Student: How does this starting nanobody sit on its target, the bacterial peptide methionine sulfoxide reductase MsrB?

Target: MIGEDASTAQQSDSLVQSINQRFLKKDSESLKQALTPLQYEVTQHAGTEPPFRNEYWDHHAEGIYVDIVSGEPLFASVHKFNSGTGWPSFYRPISEQYMQFKTDYELWMPRTEVRSRYADSHLGHVFNDGPAPTGLRYCINSASLKFIAKQDMQAAGYGEWLALFESDAQS

Starting nanobody: EVQLVESGGGLVQPGRSLTLSCAASGFTFSFYAMGWYRQAPGKQRELVAAIRSGITYYADSVKGRFTISRDNAKNSIYLQMNSLRPEDTALYYCAAEDPHHGKIAYWGQGTQVTVSS

Predicted complex (target, then binder):
């Protein structure tokens, strides 16, 4: 049987290389051709997306949200909640390995910007006013995201994240 | 439809107190940072006080004299203004900070405070 027996270190290195190849960011001109102007401005220049007029603010289907630029997995429907703010909100990411955090100072106090690790896309901000269990609210631009429905995840190469939809459920 | 409605302004003598109120509707109030701004004639609008999740901010010119508070159950914020001075004379605006981009999403119409003998 194929082994999980590839040494854990060797198998981990191969997986990292595969992930890095899968999530490589295209050049600016290719992105401009692939993305809408709003998607480009939001992801590349931290542009403004209007509340209540974006794709996922009231979206409730089961699945995951991946980076529109790179496809790296960012958020899952099981972590989504209705904040009423007009943007999609999550109380945690799929995995922190795909996250970067930076402080910004756009108003009277600092906030924490969230970016994707491999594409370095602007995603939004995280606040400490969210619900249990984390107390966090990731307030994210729909223009940074592409939804992959649960039933499409295996075919799209995201099968490893299907476990999120089992009754674990450890709420 | 979003509304921010200020009240409580008026003409007062120096050294006296005034309480401003702002009632909000049309959005999920608890996720918005809220603030009071003021604009005197011929001057730029300036932030006076702000509040989010128990964290407050005050401009240096009002520290120790003004107190901002919020009541999420009533969708309201308040500004208690004590020891008023003529330089506090301005149009006072309630504002709701965008919970996402750090910009002001909504402004009230303003309530006038005039401090004069």
């Amino acid at each position: 049987m194929i082994g999980e027996d590839a040494s854990t270190a060797q198998q981990s290195d191969s997986l990292v290389q595969s992930i890095n190849q899968r999530f490589l960011k295209k050049d600016s001109e290719s992105l401009k051709q692939a993305l809408t102007p709003l998607q480009y401005e939001v992801t590349q220049h931290a542009g403004t997306e209007p509340p209540f007029r974006n794709e996922y603010w009231d979206h409730h289907a089961e699945g995951i949200y991946v980076d529109i630029v790179s496809g790296e997995p960012l958020f899952a429907s099981v972590h989504k909640f209705n904040s009423g703010t007009g943007w999609p909100s999550f109380y945690r990411p799929i995995s922190e390995q795909y996250m970067q955090f930076k402080t910004d100072y756009e108003l009277w106090m600092p906030r924490t910007e969230v970016r994707s690790r491999y594409a370095d896309s602007h995603l939004g901000h995280v606040f400490n006013d969210g619900p249990a269990p984390t107390g966090l609210r990731y307030c994210i631009n729909s223009a940074s995201l592409k939804f992959i429905a649960k039933q499409d995840m295996q075919a799209a190469g995201y099968g490893e994240w299907l476990a999120l939809f089992e009754s674990d459920a450890q709420s | 439809e979003v509304q921010l409605v200020e009240s409580g302004g008026g003409l007062v003598q120096p050294g006296r107190s005034l309480t401003l109120s702002c009632a909000a509707s049309g959005f999920t109030f608890s996720f918005y940072a809220m603030g009071w701004y003021r604009q005197a004639p011929g001057k730029q609008r300036e932030l006076v006080a702000a509040i989010r999740s128990g964290i407050t901010y005050y401009a240096d010119s009002v520290k120790g004299r003004f107190t901002i508070s919020r009541d999420n159950a009533k969708n309201s914020i308040y500004l208690q203004m004590n020891s008023l001075r003529p330089e506090d004379t301005a149009l006072y605006y309630c504002a709701a900070e965008d919970p996402h981009h750090g910009k002001i999403a909504y402004w009230g119409q303003g309530t006038q405070v005039t401090v004069s003998s």

Tutor: The predictions cannot place it on the target with any certainty. Every structure and outcome here comes from computation rather than experiment. Residues are numbered sequentially along each chain, without an antibody scheme, and CDR1, CDR2 and CDR3 are the nanobody's binding loops. Each round is compared with the running best, initially this design.

Student: The first round changes Pro99 to Ile in the binder's CDR3. What happens?

Tutor: The variant ranks lower, so proline stays. Neither version has a dependable pose, so contacts cannot explain why. Proline restricts the backbone, and replacing it may leave the loop too flexible.

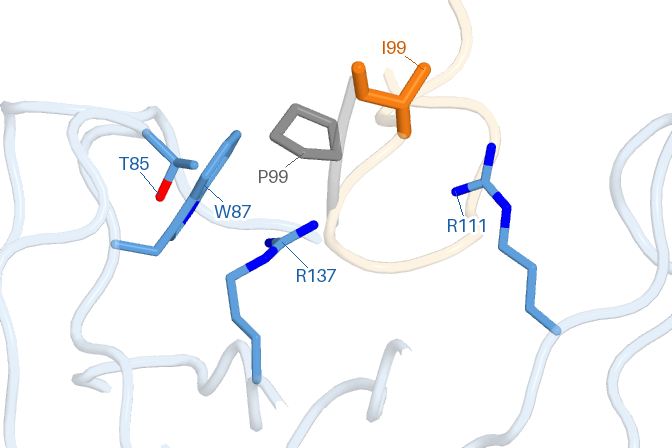
Pro99 to Ile, with the old side chain gray, the new one orange, and target residues including Trp87 and Arg111 blue. Only one of the repeated predictions is pictured each time, with dashes for its possible hydrogen bonds; only those that persist from model to model count as bonds in the text.

Student: What about its neighbor, His100 to Ile?

Tutor: That is expected to hurt, and it is dropped. A ring capable of hydrogen bonding becomes a branched hydrocarbon, but with the placement still uncertain, no particular contact can be blamed.

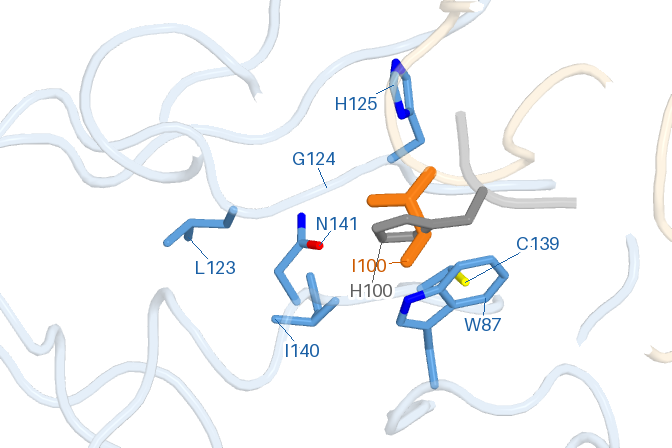
His100 to Ile, shown with target Trp87, His125, Cys139 and Asn141.

Student: And His101 to Asp, in the same loop?

Tutor: Predicted binding is stronger, and this becomes the running best. The nanobody now takes a defined position, with the backbone of Asp101 hydrogen bonding to target Arg111. A small, negative side chain may suit the neighborhood of that positive arginine, although no salt bridge is modelled.

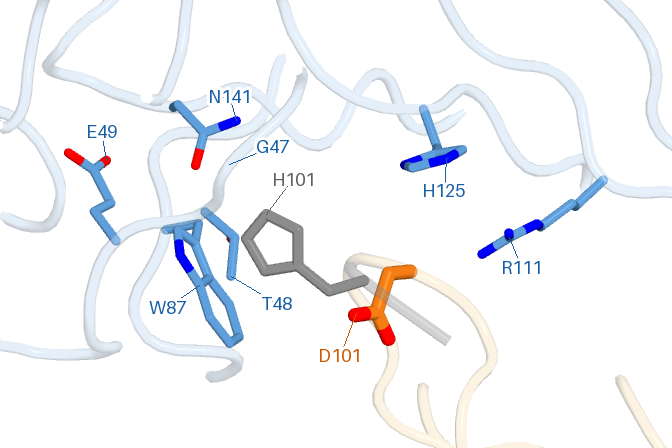
His101 to Asp, shown with target Thr48, Trp87 and Arg111.

Student: Next come Ser30 to Arg in CDR1 and Ser53 to Gln in CDR2, together. How do they fare?

Tutor: The result is a far better predicted binder, and both are carried forward. Ser30 has no lasting partner, whereas Arg30 hydrogen bonds to the backbone of target Asp129. Ser53 only grazes Asp129, whereas Gln53 rests against target Asn128 and bonds to its backbone. Binder Pro99 also gains contacts with target Arg111 and Phe127, while some contacts with target Gly84 and Trp108 disappear. Longer polar side chains plausibly span gaps that serine cannot, but neither change can be credited alone.

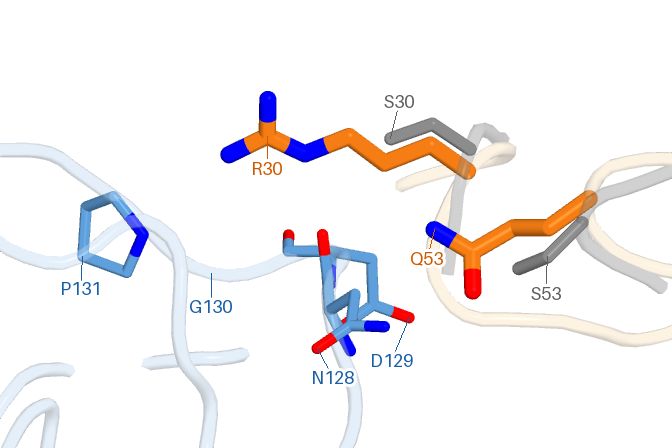
Ser30 to Arg and Ser53 to Gln near target Asn128 and Asp129, with the old binder laid onto the new pose.

Student: What if we now change Asp101 back to His?

Tutor: It ranks far lower, so aspartate stays. Asp101 lies against target Thr48 and Trp87, while histidine keeps only Thr48. Elsewhere, binder Arg52 loses its salt bridge to target Asp129, suggesting that the effect spreads beyond CDR3.

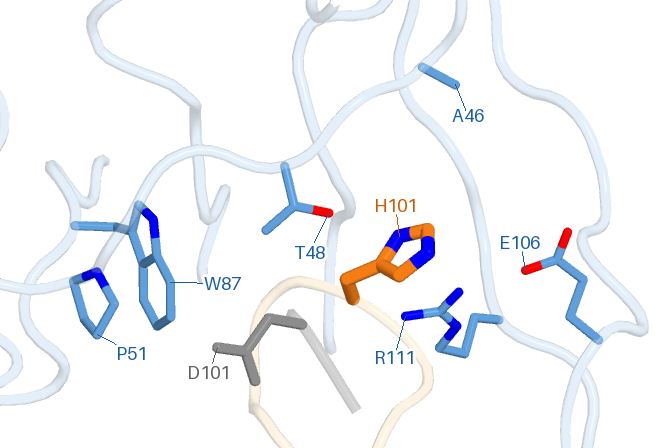
Asp101 to His, shown with target Thr48, Trp87 and Arg111.

Student: How does Arg52 to Phe do, in CDR2?

Tutor: Predicted binding is much weaker, and the running best stands. Arg52 lies along target Trp108, Met109 and Phe127 and pairs with Asp129, despite the like charge of nearby Arg137. Phenylalanine keeps Trp108 and Met109 but loses Phe127 and the salt bridge. Removing the possible repulsion apparently does not make up for losing arginine's reach and charge pairing.

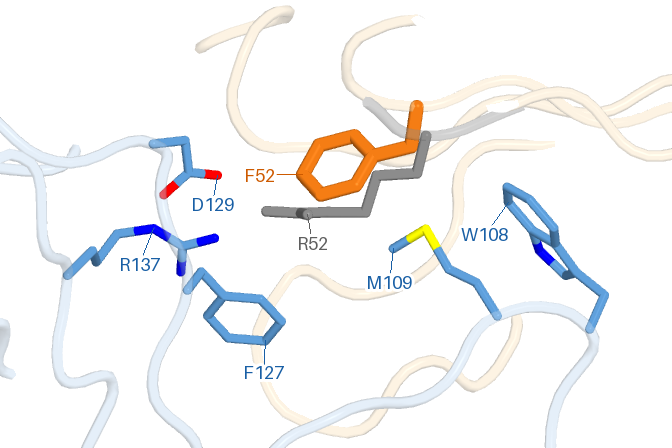
Arg52 to Phe among target Trp108, Met109, Phe127, Asp129 and Arg137.

Student: And Arg52 to Gly, combined with Ile55 to Ser in that loop?

Tutor: This is a far poorer predicted binder, so neither is kept. Glycine has no side chain to replace arginine's contacts and merely brushes target Trp108. Binder position 55 skims target Trp108 and Met109 with either residue. That points toward position 52 as the larger loss, though the pair does not isolate it.

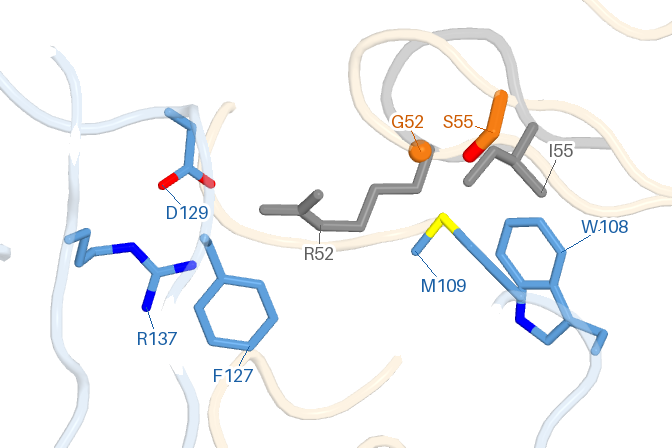
Arg52 to Gly and Ile55 to Ser, shown with target Trp108, Met109 and Asp129.

Student: What does Glu97 to Leu do in CDR3?

Tutor: It is expected to hurt badly, and glutamate remains. Glu97 hydrogen bonds to target Trp108, while leucine can only lean against it. Tryptophan is largely hydrophobic, but its ring NH donates a hydrogen bond, and an acceptor seems more useful here than extra nonpolar contact. Binder Gln53 and Pro99 lose hydrogen bonds too.

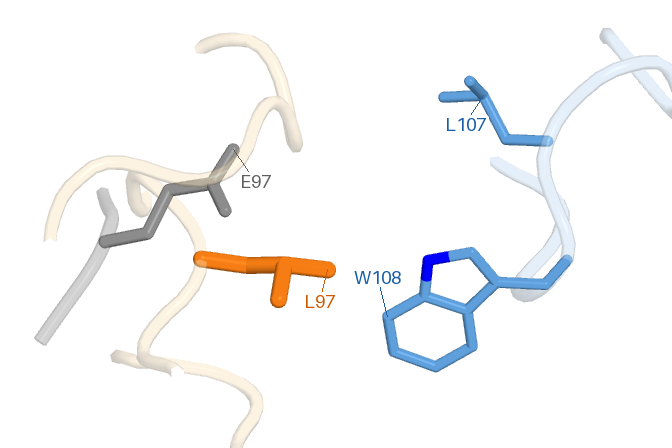
Glu97 to Leu beside target Leu107 and Trp108.

Student: What about Tyr57 to Val in CDR2?

Tutor: The design ranks much lower and is set aside. Tyr57 rests on target Trp108, whereas the smaller valine meets Met109 instead, and binder Arg52 loses its salt bridge. A broad aromatic ring against the tryptophan may help hold CDR2 in position.

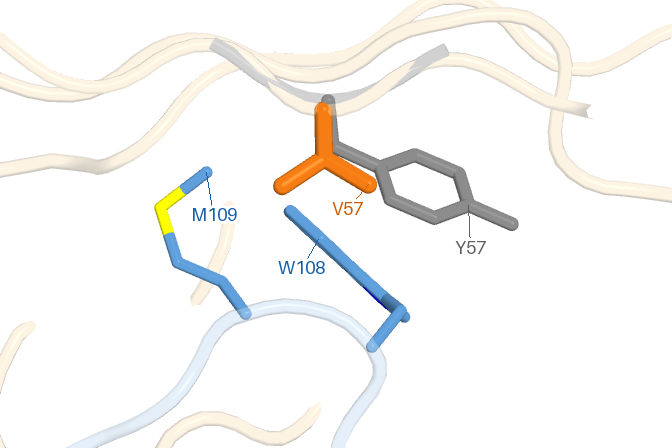
Tyr57 to Val near target Trp108 and Met109, with the old binder laid onto the new pose.

Student: Suppose Phe31 to Glu in CDR1 comes with Arg52 to Lys?

Tutor: Predicted binding is far weaker, so both are discarded. Phe31 spans target Ser83, Thr85, Asp129 and Arg137, but glutamate meets only Gly84 and Thr85. Lys52 preserves the salt bridge to target Asp129 yet gives up the packing against Trp108, Met109 and Phe127, and the nanobody shifts. Keeping that charge pair is not enough here, though either change could drive the decline.

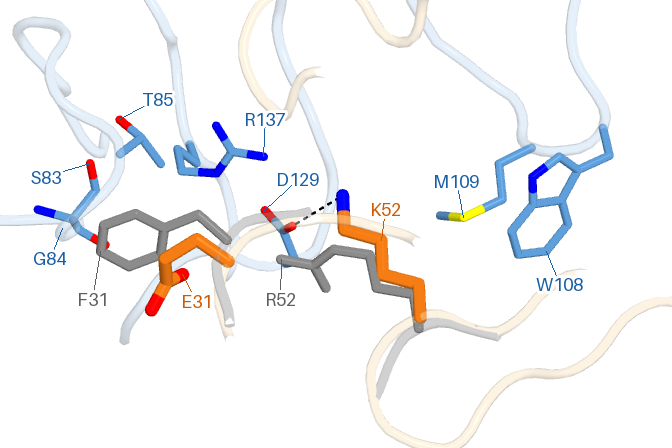
Phe31 to Glu and Arg52 to Lys near target Thr85, Met109 and Asp129, with the old binder laid onto the new pose.

Student: And Phe31 to Ser by itself?

Tutor: That gives a much poorer predicted binder, and phenylalanine stays. Serine makes only glancing contact with target Ser83, Gly84 and Thr85, and no longer reaches Asp129 or Arg137. Neighboring binder Arg30 loses its hydrogen bond as well. The ring's bulk probably matters because it bridges separate stretches of the target.

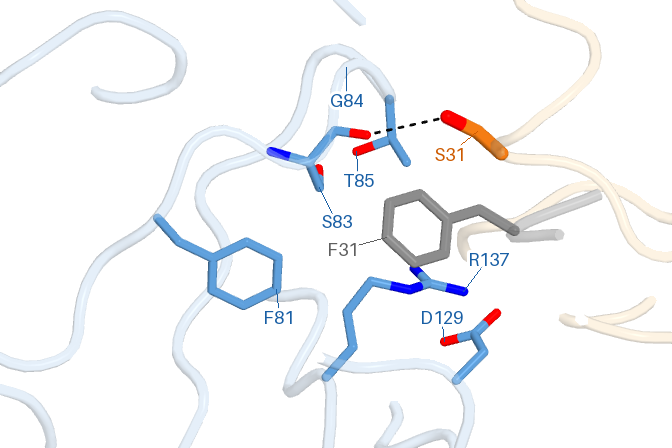
Phe31 to Ser, shown with target Ser83, Thr85, Asp129 and Arg137.

Student: Back in CDR3, how does His100 to Val compare?

Tutor: It ranks lower and is not kept. His100 sits against target Trp87 and Cys139, hydrogen bonding to Asn141 and the Cys139 backbone, while its own backbone bonds to Arg111. Valine still nestles there and gains a backbone bond to target His125, but its side chain cannot hydrogen bond. This site seems to reward polar contacts as well as filling.

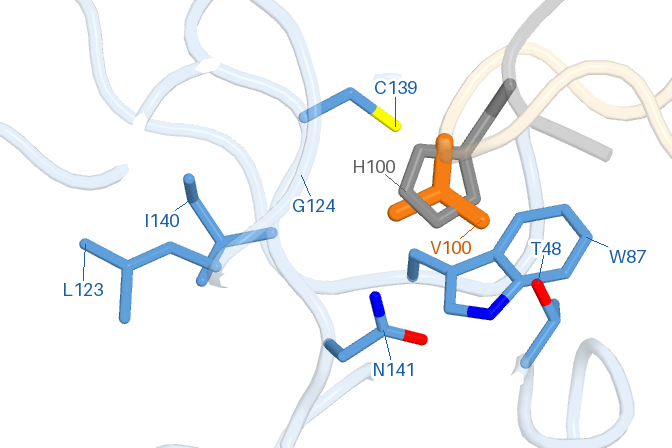
His100 to Val among target Trp87, Cys139, Ile140 and Asn141.

Student: What happens with Asp98 to Asn, also in CDR3?

Tutor: This is expected to help, and it joins the running best. Both residues lie against target Trp87, so the local contact does not explain the gain. Nearby, binder His100 adds contact with target Gly124 and a hydrogen bond to His125. Binder Gln53 switches its bond from the backbone of target Asn128 to the side chain, and binder Arg52 leaves target Phe127. Removing a charge while preserving shape may let this acidic loop settle better.

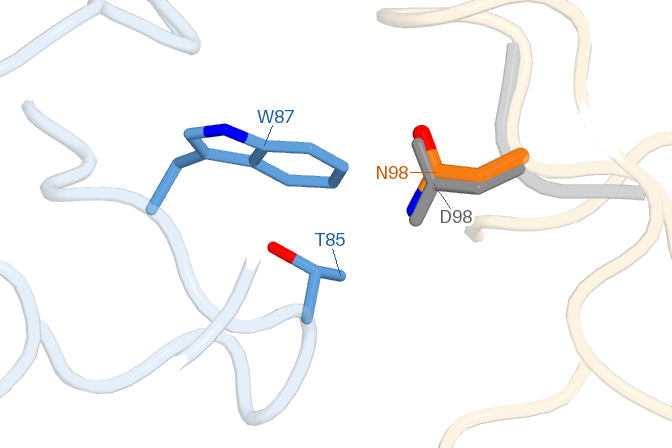
Asp98 to Asn beside target Thr85 and Trp87.

Student: With Asn98 in place, what does Asp101 to His do?

Tutor: Predicted binding is again far weaker, so Asp101 remains. This time histidine keeps both target Thr48 and Trp87, so losing Trp87 cannot be the general explanation. Binder His100 does lose its bond to target His125. A preference for a small, negative residue fits all the comparisons at position 101, but remains an inference.

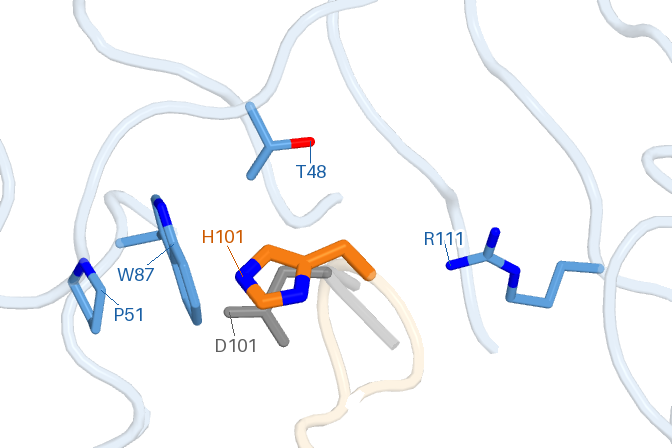
Asp101 to His, shown with target Thr48, Pro51, Trp87 and Arg111.

Student: How about Phe31 to Thr together with Asn98 to Gln?

Tutor: The pair ranks far lower and is dropped. Thr31 touches target Gly84 and Thr85 but loses Ser83, Asp129 and Arg137, and the pose moves. Gln98 still meets target Trp87. The earlier serine result makes the missing ring a likely cause, although the longer glutamine may contribute.

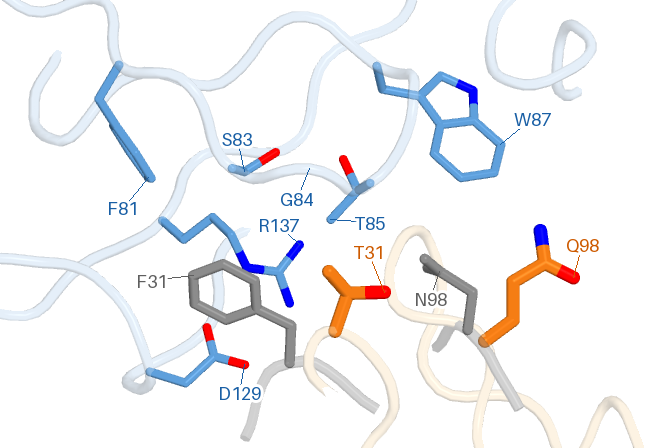
Phe31 to Thr and Asn98 to Gln, shown with target Thr85, Trp87 and Arg137.

Student: What about His100 to Tyr?

Tutor: It is a much poorer predicted binder, so histidine stays. Tyrosine touches more of the target, including Thr48, and hydrogen bonds to Asn141, but loses the bonds to His125 and the Cys139 backbone. Histidine's compact ring may place its polar atoms more suitably. A wider contact surface need not mean a better fit.

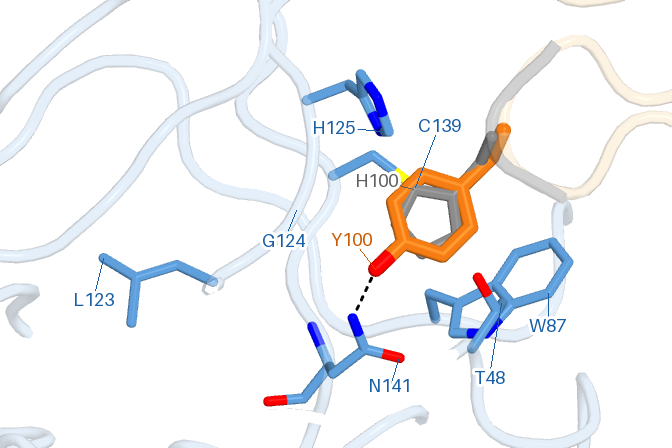
His100 to Tyr among target Trp87, His125, Cys139 and Asn141.

Student: And Ala33 to Val in CDR1?

Tutor: That is expected to hurt, and alanine is retained. Both residues touch target Trp108 and Met109, but with valine, binder Glu97 loses its hydrogen bond to Trp108. The added bulk may disturb how those partners line up.

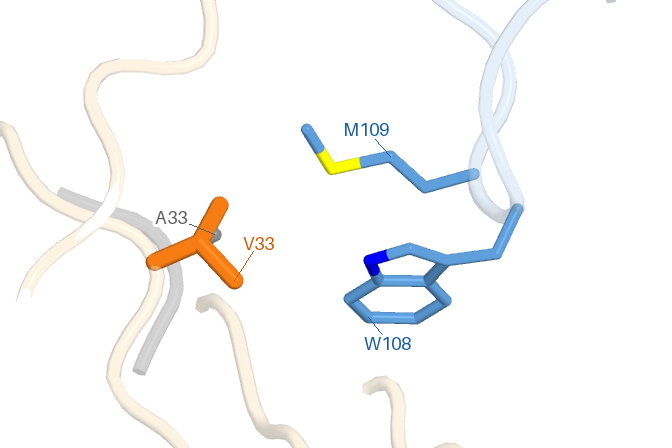
Ala33 to Val beside target Trp108 and Met109.

Student: Which design ranks highest overall?

Tutor: The one carrying Ser30 to Arg, Ser53 to Gln, Asp98 to Asn and His101 to Asp. It is a far better predicted binder than the start, with a confidently modelled interface.

Its sequence: EVQLVESGGGLVQPGRSLTLSCAASGFTFRFYAMGWYRQAPGKQRELVAAIRQGITYYADSVKGRFTISRDNAKNSIYLQMNSLRPEDTALYYCAAENPHDGKIAYWGQGTQVTVSS

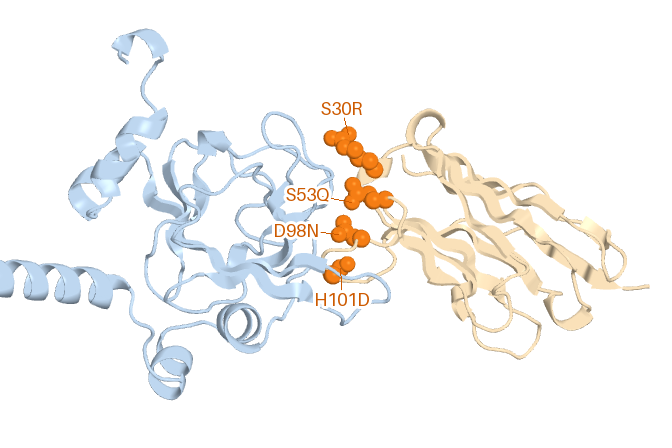
The whole final complex, with the target pale blue, the binder pale orange and side chains that differ from the start as orange spheres.

Student: So what does this target want from a binder?

Tutor: In CDR3, the predictions favor histidine at 100, hydrogen bonding to target His125, Cys139 and Asn141. They prefer neutral Asn98 and acidic Asp101 against target Trp87, and an acceptor, Glu97, for target Trp108. Pro99 lies against target Met109 and Phe127.

In the other loops, they favor aromatic Phe31 between target Thr85 and Arg137, with aromatic Tyr57 and small Ala33 against target Trp108. Arginine is preferred at 52, although its only steady partner in the final model is target Met109, so its value may go beyond the salt bridge. Long, polar Arg30 and Gln53 are favored as a pair, reaching target Asp129 and Asn128.

The predictions argue against shrinking the binder's rings at 31 and 57, enlarging 33, replacing Pro99 with isoleucine, putting histidine at 101 or tyrosine at 100, and trading the hydrogen bonding side chains at 97 and 100 for purely hydrophobic ones.